User: The target is a HEAT repeat domain-containing protein from Pseudomonas.

Target sequence: MIISAEEFINLINSNIETDNRRAITEEADESVWESVIAKYPDYETFILQNETIPPNTINLLSKSKNWKTRHGIAKKRRSDTEILALLSNDEHPIVRQAIASNQKTPHAILKNLCSDTDDRVSRVANYNIRLRPQQ

Starting nanobody, numbered sequentially: QVQLVETGGGLVQAGGSLRLSCATSGFLFRFADRGWYRQAPGKERELVASISIYDYAEYADSVKGRFTISRDNAKNTISLEMNSLKPDDTAVYYCNIVGGITKVADNWGQGTQVTVSS

Co-folded model of the target and the binder:
């Protein structure tokens, strides 16, 4: 278990492969992830890669000012419906495109994206809604 | 013990093409945004292309439309296809992760020289 933000940073910065594996695979308390987001925002993308991050951490990252972090959350199948709905209205079209590609996106959200003002988003949504002919 | 091996450099005339490759044994590199940097004599190392773990690529303005970055996760490699090369592209090219992590930034390979003659 990772017990502090500083431990997570040290595991990521390590030249030892097993330390890097710990950073991606080990659990931590929610307060540890909150502390990394607050103190070490440049490491936000590595939090995203940890396989064990809890729902509250996913929720915090979905509201990140960094569109690349929100894009990563939009691609996660484990993001709940409220997060998918939020990110379907994201200002960044690449985030909305990721929602249109996510297999967990509810049909109603996907249908709304078919009329998106960005051509790439609407094309992806129209393609994927056709792949869901039976409900 | 992470190793970074850049290959594919050489001497080419302006307008020519080269393909660079980067292999790494590092576990973290599969789960990080990765990029190509270059350093000309007397200049600072600059990021010229990056690719995210979700295959989203970004480019420096000086290389947009001419360079293409790609990744192959099965081989743990990234590549840089360089077209329409200019003398200003002359530099040593390096690969590394992207994200401002100082300890990884200190673990550079030898690089690969690209020389573009006029």
């Amino acid at each position: 278990m990772i017990i502090s933000a500083e431990e997570f940073i040290n595991l990521i910065n390590s030249n030892i492969e097993t330390d890097n594996r710990r950073a991606i695979t080990e659990e931590a308390d929610e307060s540890v992830w909150e502390s990394v987001i607050a103190k070490y925002p440049d490491y936000e993308t590595f939090i995203l890669q940890n396989e064990t991050i809890p729902p509250n951490t996913i929720n915090l990252l979905s509201k990140s000012k960094n569109w690349k972090t929100r894009h990563g959350i939009a691609k996660k199948r484990r993001s709940d419906t409220e997060i998918l709905a939020l990110l379907s209205n994201d200002e960044h079209p690449i985030v909305r495109q990721a929602i249109a590609s996510n297999q967990k996106t509810p049909h109603a959200i996907l249908k709304n994206l078919c009329s998106d003002t960005d051509d790439r988003v609407s094309r992806v949504a129209n393609y994927n809604i056709r792949l869901r002919p039976q409900q | 013990q992470v190793q970074l091996v850049e290959t594919g450099g050489g001497l080419v005339q302006a307008g020519g093409s080269l393909r660079l490759s980067c292999a790494t044994s590092g576990f973290l590199f599969r789960f990080a945004d990765r990029g190509w940097y270059r350093q000309a004599p007397g200049k600072e190392r600059e990021l010229v292309a990056s690719i995210s773990i979700y295959d989203y690529a970004e480019y420096a303005d000086s290389v947009k439309g001419r360079f293409t970055i790609s990744r192959d996760n099965a081989k743990n490699t990234i590549s840089l296809e360089m077209n329409s090369l200019k003398p200003d592209d002359t530099a040593v090219y390096y690969c590394n992760i992207v994200g401002g992590i100082t300890k990884v930034a200190d673990n550079w390979g030898q690089g690969t020289q690209v020389t573009v003659s006029s």

All structures and effects here are computed predictions, not measurements.

Comment on whether F27W, I97P and N107A together favour or disfavour binding.

Expert: They are predicted to disfavour it strongly. In CDR1, F27 lies against target E17, N20, R21 and I24, while CDR3's I97 and N107 hardly engage. The variant has no reliable pose, leaving the cause open.

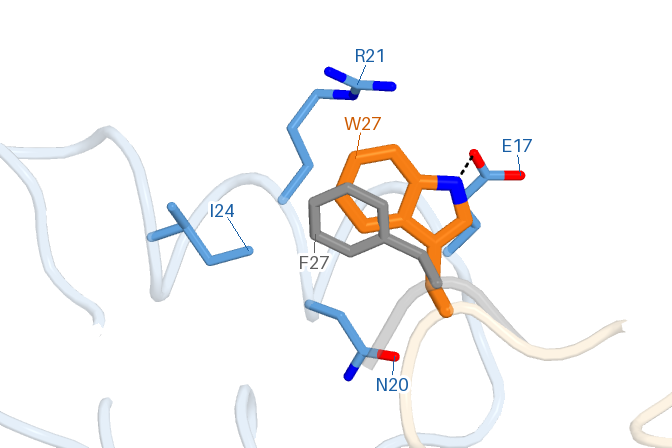
F27W beside target E17, N20, R21 and I24, with the old side chain gray, the new orange and the target blue. Only one of the repeated predictions is pictured each time, with dashes for its possible hydrogen bonds; only those that persist from model to model count as bonds in the text.

User: Could F27Y alone weaken the interaction?

Expert: Unlikely; the prediction is stronger binding, making this the reference. Tyrosine keeps target E17, N20 and R21 but loses I24. Its hydroxyl may suit these polar neighbours, though no hydrogen bond appears.

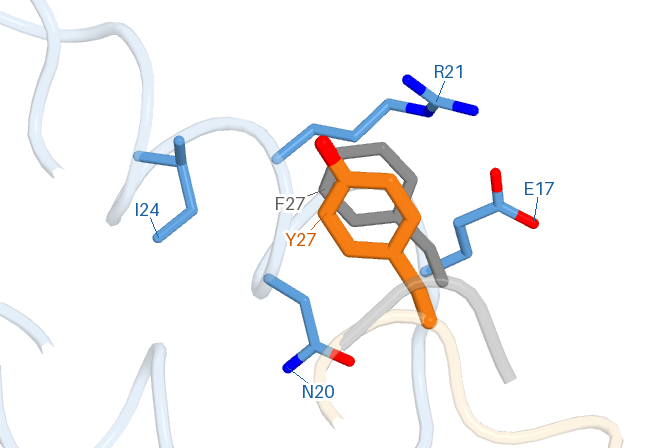
F27Y with target E17, N20, R21 and I24.

User: Any binding benefit from Y54F in CDR2?

Expert: None; it is a predicted liability. The ring stays against target G72 and K75, adding L48 and a backbone hydrogen bond to K75. Losing tyrosine's hydrogen bond to target Q49 may be the cost in this pose.

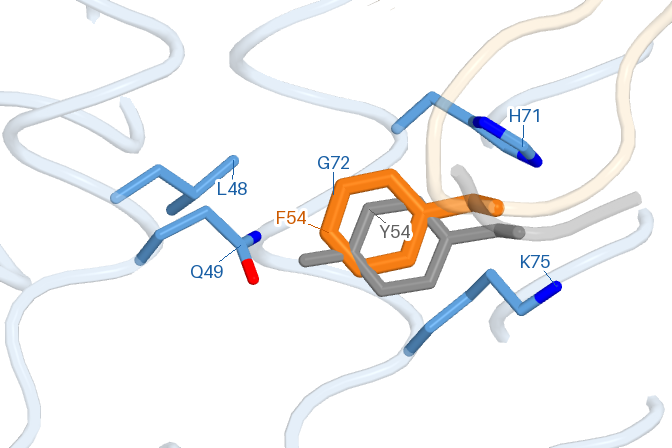
Y54F with target L48, Q49, H71, G72 and K75.

User: Is the Y27E, G100K, V104H variant stronger or weaker than the reference?

Expert: Much weaker, as modelled. E27 forms a salt bridge with target R21 but gives up E17 and N20. In CDR3, K100 reaches target D42 and H104 hydrogen-bonds to the I12 backbone. These additions may not repay the lost aromatic packing.

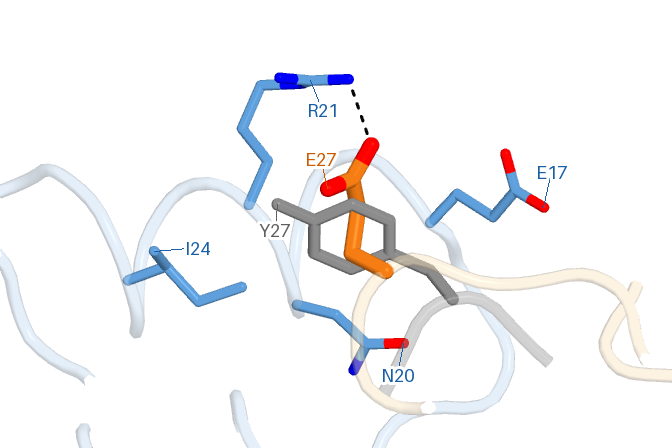
Y27E with target E17, N20, R21 and I24.

User: Comment on how Y54F paired with I101P affects binding.

Expert: The pair is predicted to favour it and becomes the reference. CDR3's P101 keeps isoleucine's contacts with target D42, Y43 and F46, adding a backbone hydrogen bond to Y43. The pose shifts: F54 gains target T45 and L48, and the backbones of binder L28 and R30 bond to N20 and Q49. Since Y54F alone hurts, the gain probably needs proline, perhaps to stiffen the loop.

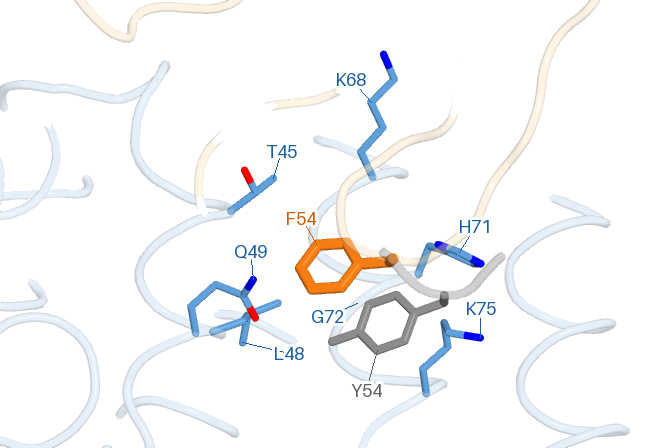
Y54F with target T45, L48, Q49, K68, H71, G72 and K75.

User: Could I53S in CDR2 weaken the interaction?

Expert: Yes, it likely weakens it greatly. Serine trades packing against target F46 and Q49 for a hydrogen bond to Q49. The pose moves and both of those CDR1 backbone bonds vanish, suggesting that isoleucine helps seat the binder.

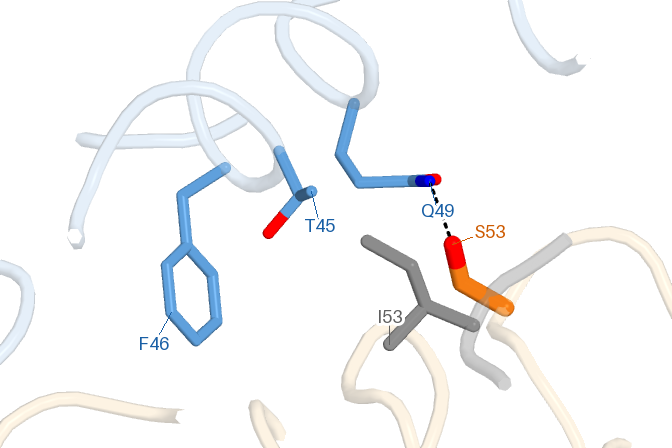
I53S with target T45, F46 and Q49.

User: Any benefit from A32Y, Y56L and P101Y?

Expert: None; binding is expected to fall. CDR1's Y32 presses on target F46, which alanine only grazes, and bonds to the I12 backbone. CDR2's L56 retains target W67 and I94. Y101 loses F46 and the bond to Y43, a plausible but unisolated cause.

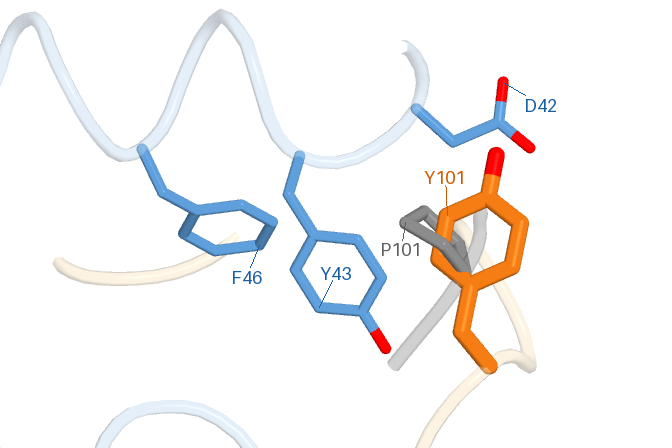
P101Y with target D42, Y43 and F46.

User: Is the I53Y, V104T variant stronger or weaker?

Expert: Far weaker, by prediction. Position 104 has no stable contact either way. Y53 keeps target Q49 but loses F46, and the L28 and R30 backbone bonds go again. A ring may fit poorly where isoleucine sits.

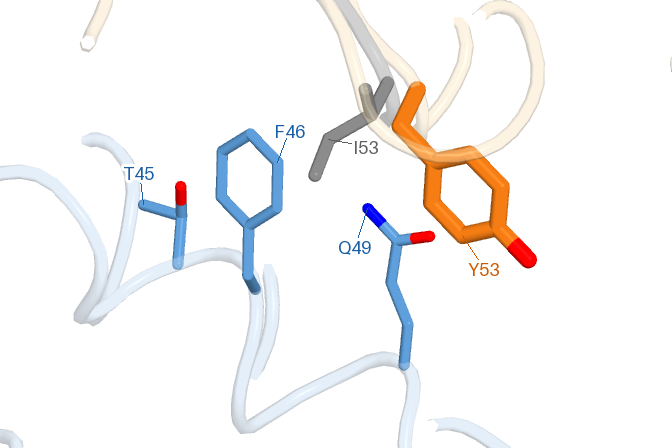
I53Y with target T45, F46 and Q49.

User: Comment on the effect of Y27R, L28Q and Y56E on binding.

Expert: They disfavour it heavily in the prediction, and no dependable pose emerges. In the reference, Y27 and L28 sit by target N20, and Y56 covers W67 and I94. A charge facing that hydrophobic pair could be costly, though all three substitutions are suspects.

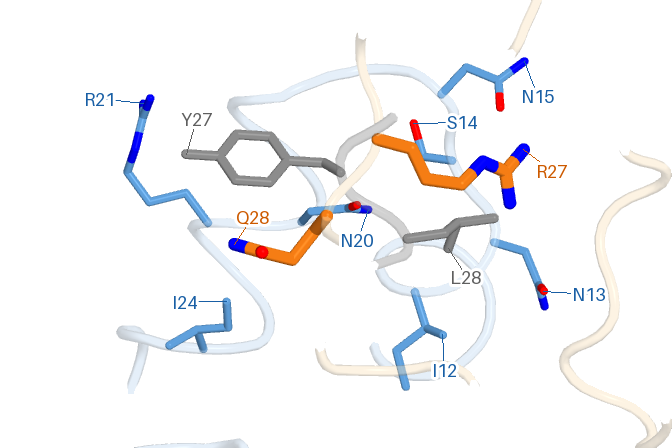
Y27R and L28Q laid onto the reference pose, with target I12, N13, S14, N15, N20, R21 and I24.

User: Could R30Q, Y56R and T102R weaken the interaction?

Expert: Yes, a severe loss is likely. They replace side chains touching target I24 (R30), W67 and I94 (Y56), and F46 (CDR3's T102). With no trustworthy pose, I can only infer that these nonpolar surfaces dislike the added charges.

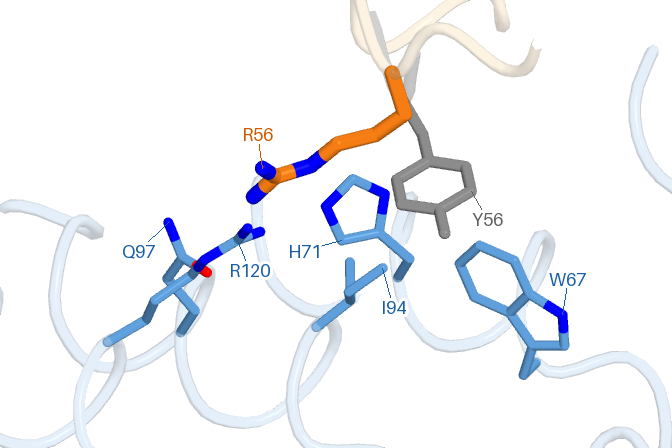
Y56R with target W67, H71, I94, Q97 and R120.

User: Any benefit from Y27F, I53A and T102G?

Expert: No, the set is a predicted liability. F27 meets target E17, N20 and R21 more fully than tyrosine does here, but A53 and G102 both let go of F46. Uncovering that ring may outweigh the gain.

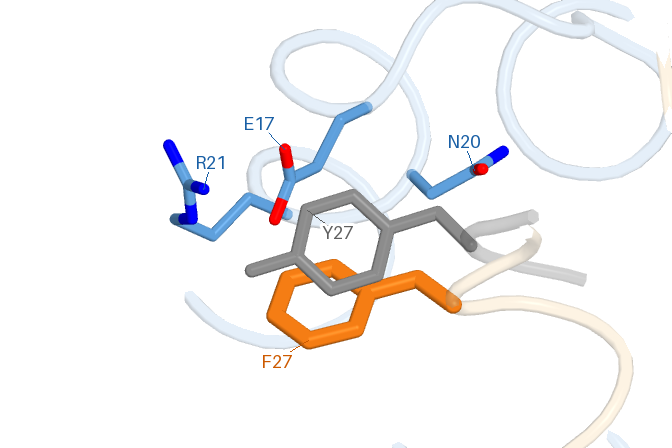
Y27F with target E17, N20 and R21.

User: Is the L28S, F54L variant stronger or weaker?

Expert: Weaker, as computed. S28 loses the backbone bond to target N20. L54 keeps target T45 and L48 and bonds to K75 through its backbone, but no longer lies against G72 and K75, which a flat ring may cover better.

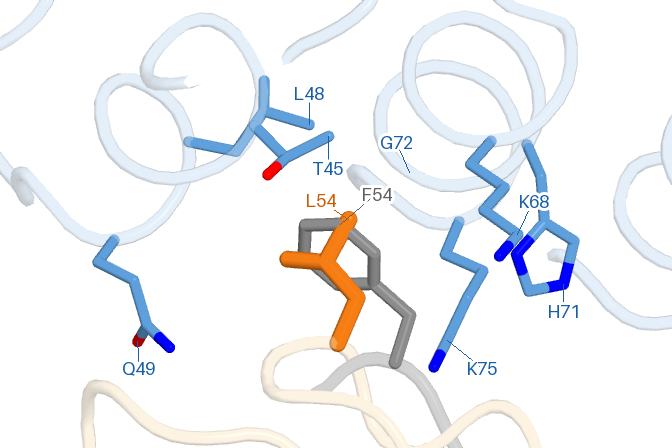
F54L with target T45, L48, Q49, K68, H71, G72 and K75.

User: Comment on whether A32G, P101T and T102E favour binding.

Expert: They are expected to disfavour it sharply, with no credible pose. All three original residues border target F46. Looser loops, or a glutamate near target D42, might be responsible.

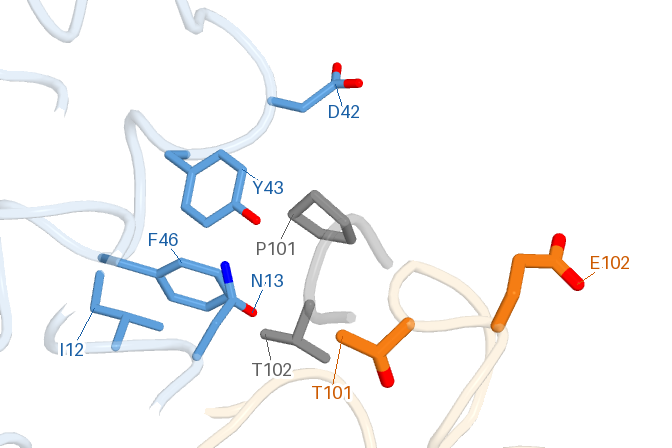
P101T and T102E laid onto the reference pose, with target I12, N13, D42, Y43 and F46.

User: Could F31I, S52T and G100L weaken the interaction?

Expert: Unlikely; they should strengthen it in the model, and this becomes the reference. CDR1's I31 sheds target I12, N20 and A23, keeps I24, F46 and Q49, and gains a backbone bond to Q49. CDR2's T52 just brushes target K68. L100 covers target Y43 and F46, where glycine offers nothing. The pose shifts, bringing binder L28 onto F46 and Y27 onto R21 and I24. Better burial of F46 may explain the gain, though no substitution is isolated.

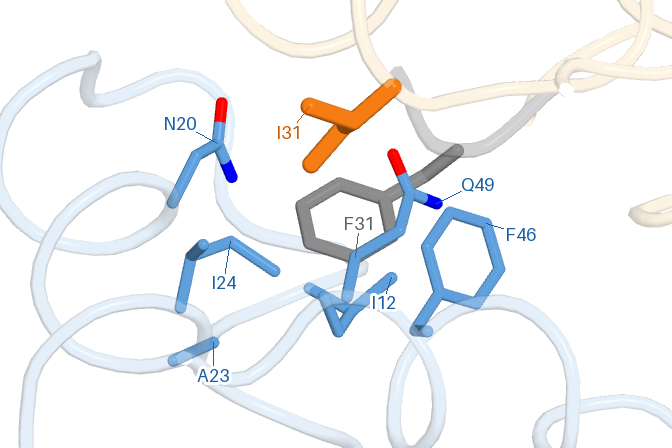
F31I with target I12, N20, A23, I24, F46 and Q49.

User: Any benefit from V104P?

Expert: No predicted benefit, no harm, so the reference stands. Neither residue makes lasting contact with the target.

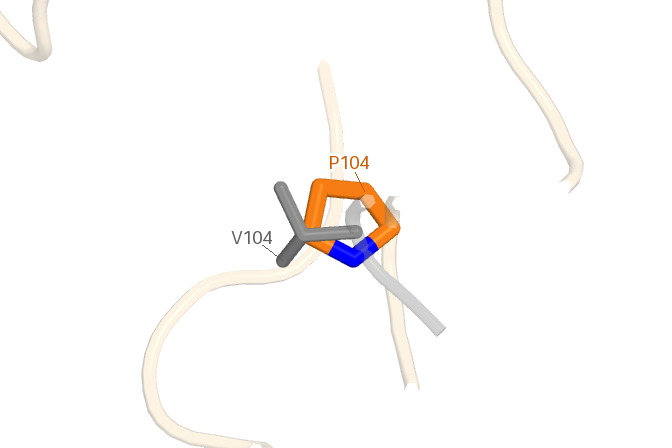
V104P, with no target residue close enough to draw.

User: Is the A32L variant stronger or weaker?

Expert: It is modelled as much weaker. Leucine touches target F46 as alanine does, but binder L28 and I31 both lose that ring. The larger side chain seems to crowd its neighbours out.

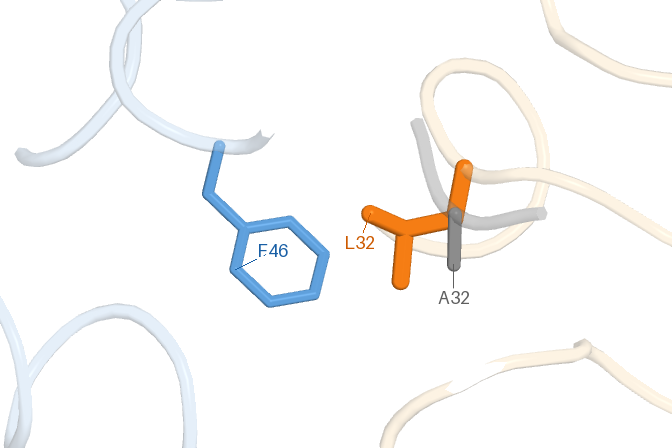
A32L with target F46.

User: Comment on what I31E does to binding.

Expert: It is predicted to disfavour it strongly. Glutamate retains target I24, Q49 and the backbone bond but loses F46, while binder Y27 slips off E17. A carboxylate probably suits this hydrophobic patch poorly.

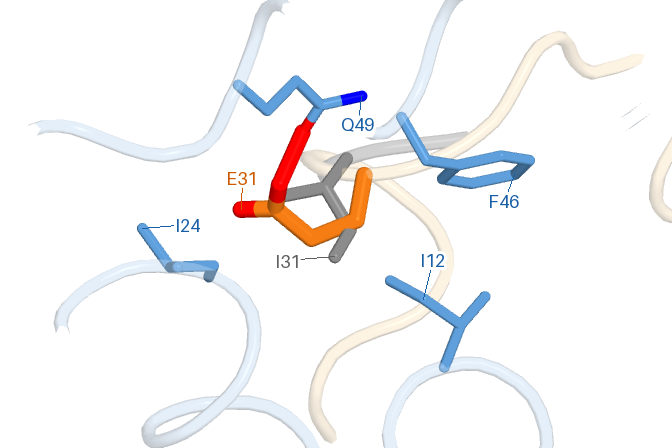
I31E with target I12, I24, F46 and Q49.

User: Could Y27F alone weaken the interaction?

Expert: Unlikely; predicted binding stays similar, and the reference keeps tyrosine. Both rings contact target E17, N20, R21 and I24, so the hydroxyl seems dispensable in this pose.

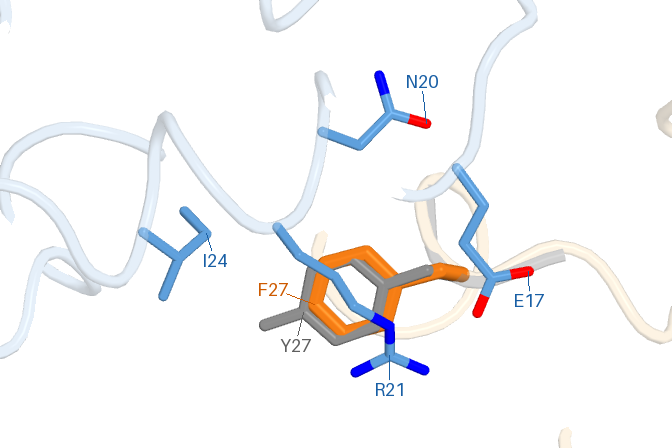
Y27F with target E17, N20, R21 and I24.

User: Which design is best overall, and what does this target want?

Expert: The best carries F27Y, F31I, S52T, Y54F, G100L and I101P. It is predicted to bind far better than the start, with moderate confidence in its interface.

Final sequence: QVQLVETGGGLVQAGGSLRLSCATSGYLFRIADRGWYRQAPGKERELVASITIFDYAEYADSVKGRFTISRDNAKNTISLEMNSLKPDDTAVYYCNIVGLPTKVADNWGQGTQVTVSS

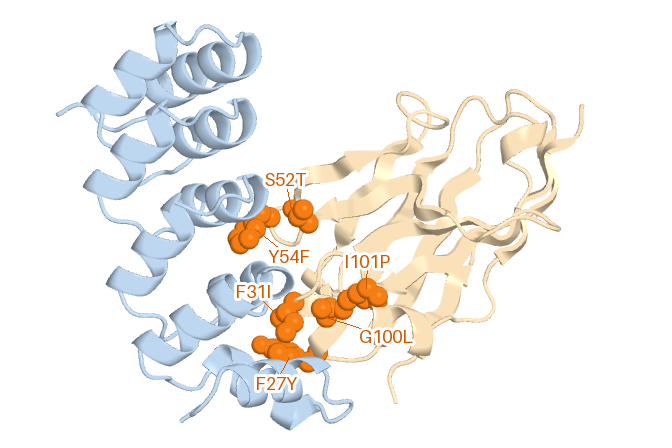
The final complex, target pale blue and binder pale orange, with side chains that differ from the start as orange spheres.

The predictions favour hydrophobic cover for target F46, supplied by binder L28, I31 and L100 around a small A32. They favour tyrosine or phenylalanine at 27 against target E17, N20, R21 and I24, and isoleucine at 53 beside Q49. Binder F54, against target L48, G72 and K75, helps when introduced with P101, although that proline is not a notable contact in the final pose. Binder Y56 covers target W67 and I94, while E58 pairs with K68 and K103 hydrogen-bonds to N13 and N15.

The predictions argue against bulk at 32, charge at 31, and shrinking or enlarging 53. Charges at 27, 56 and 102 also fare badly, though only ever in combination. New hydrogen bonds and salt bridges generally fail to make up for lost packing.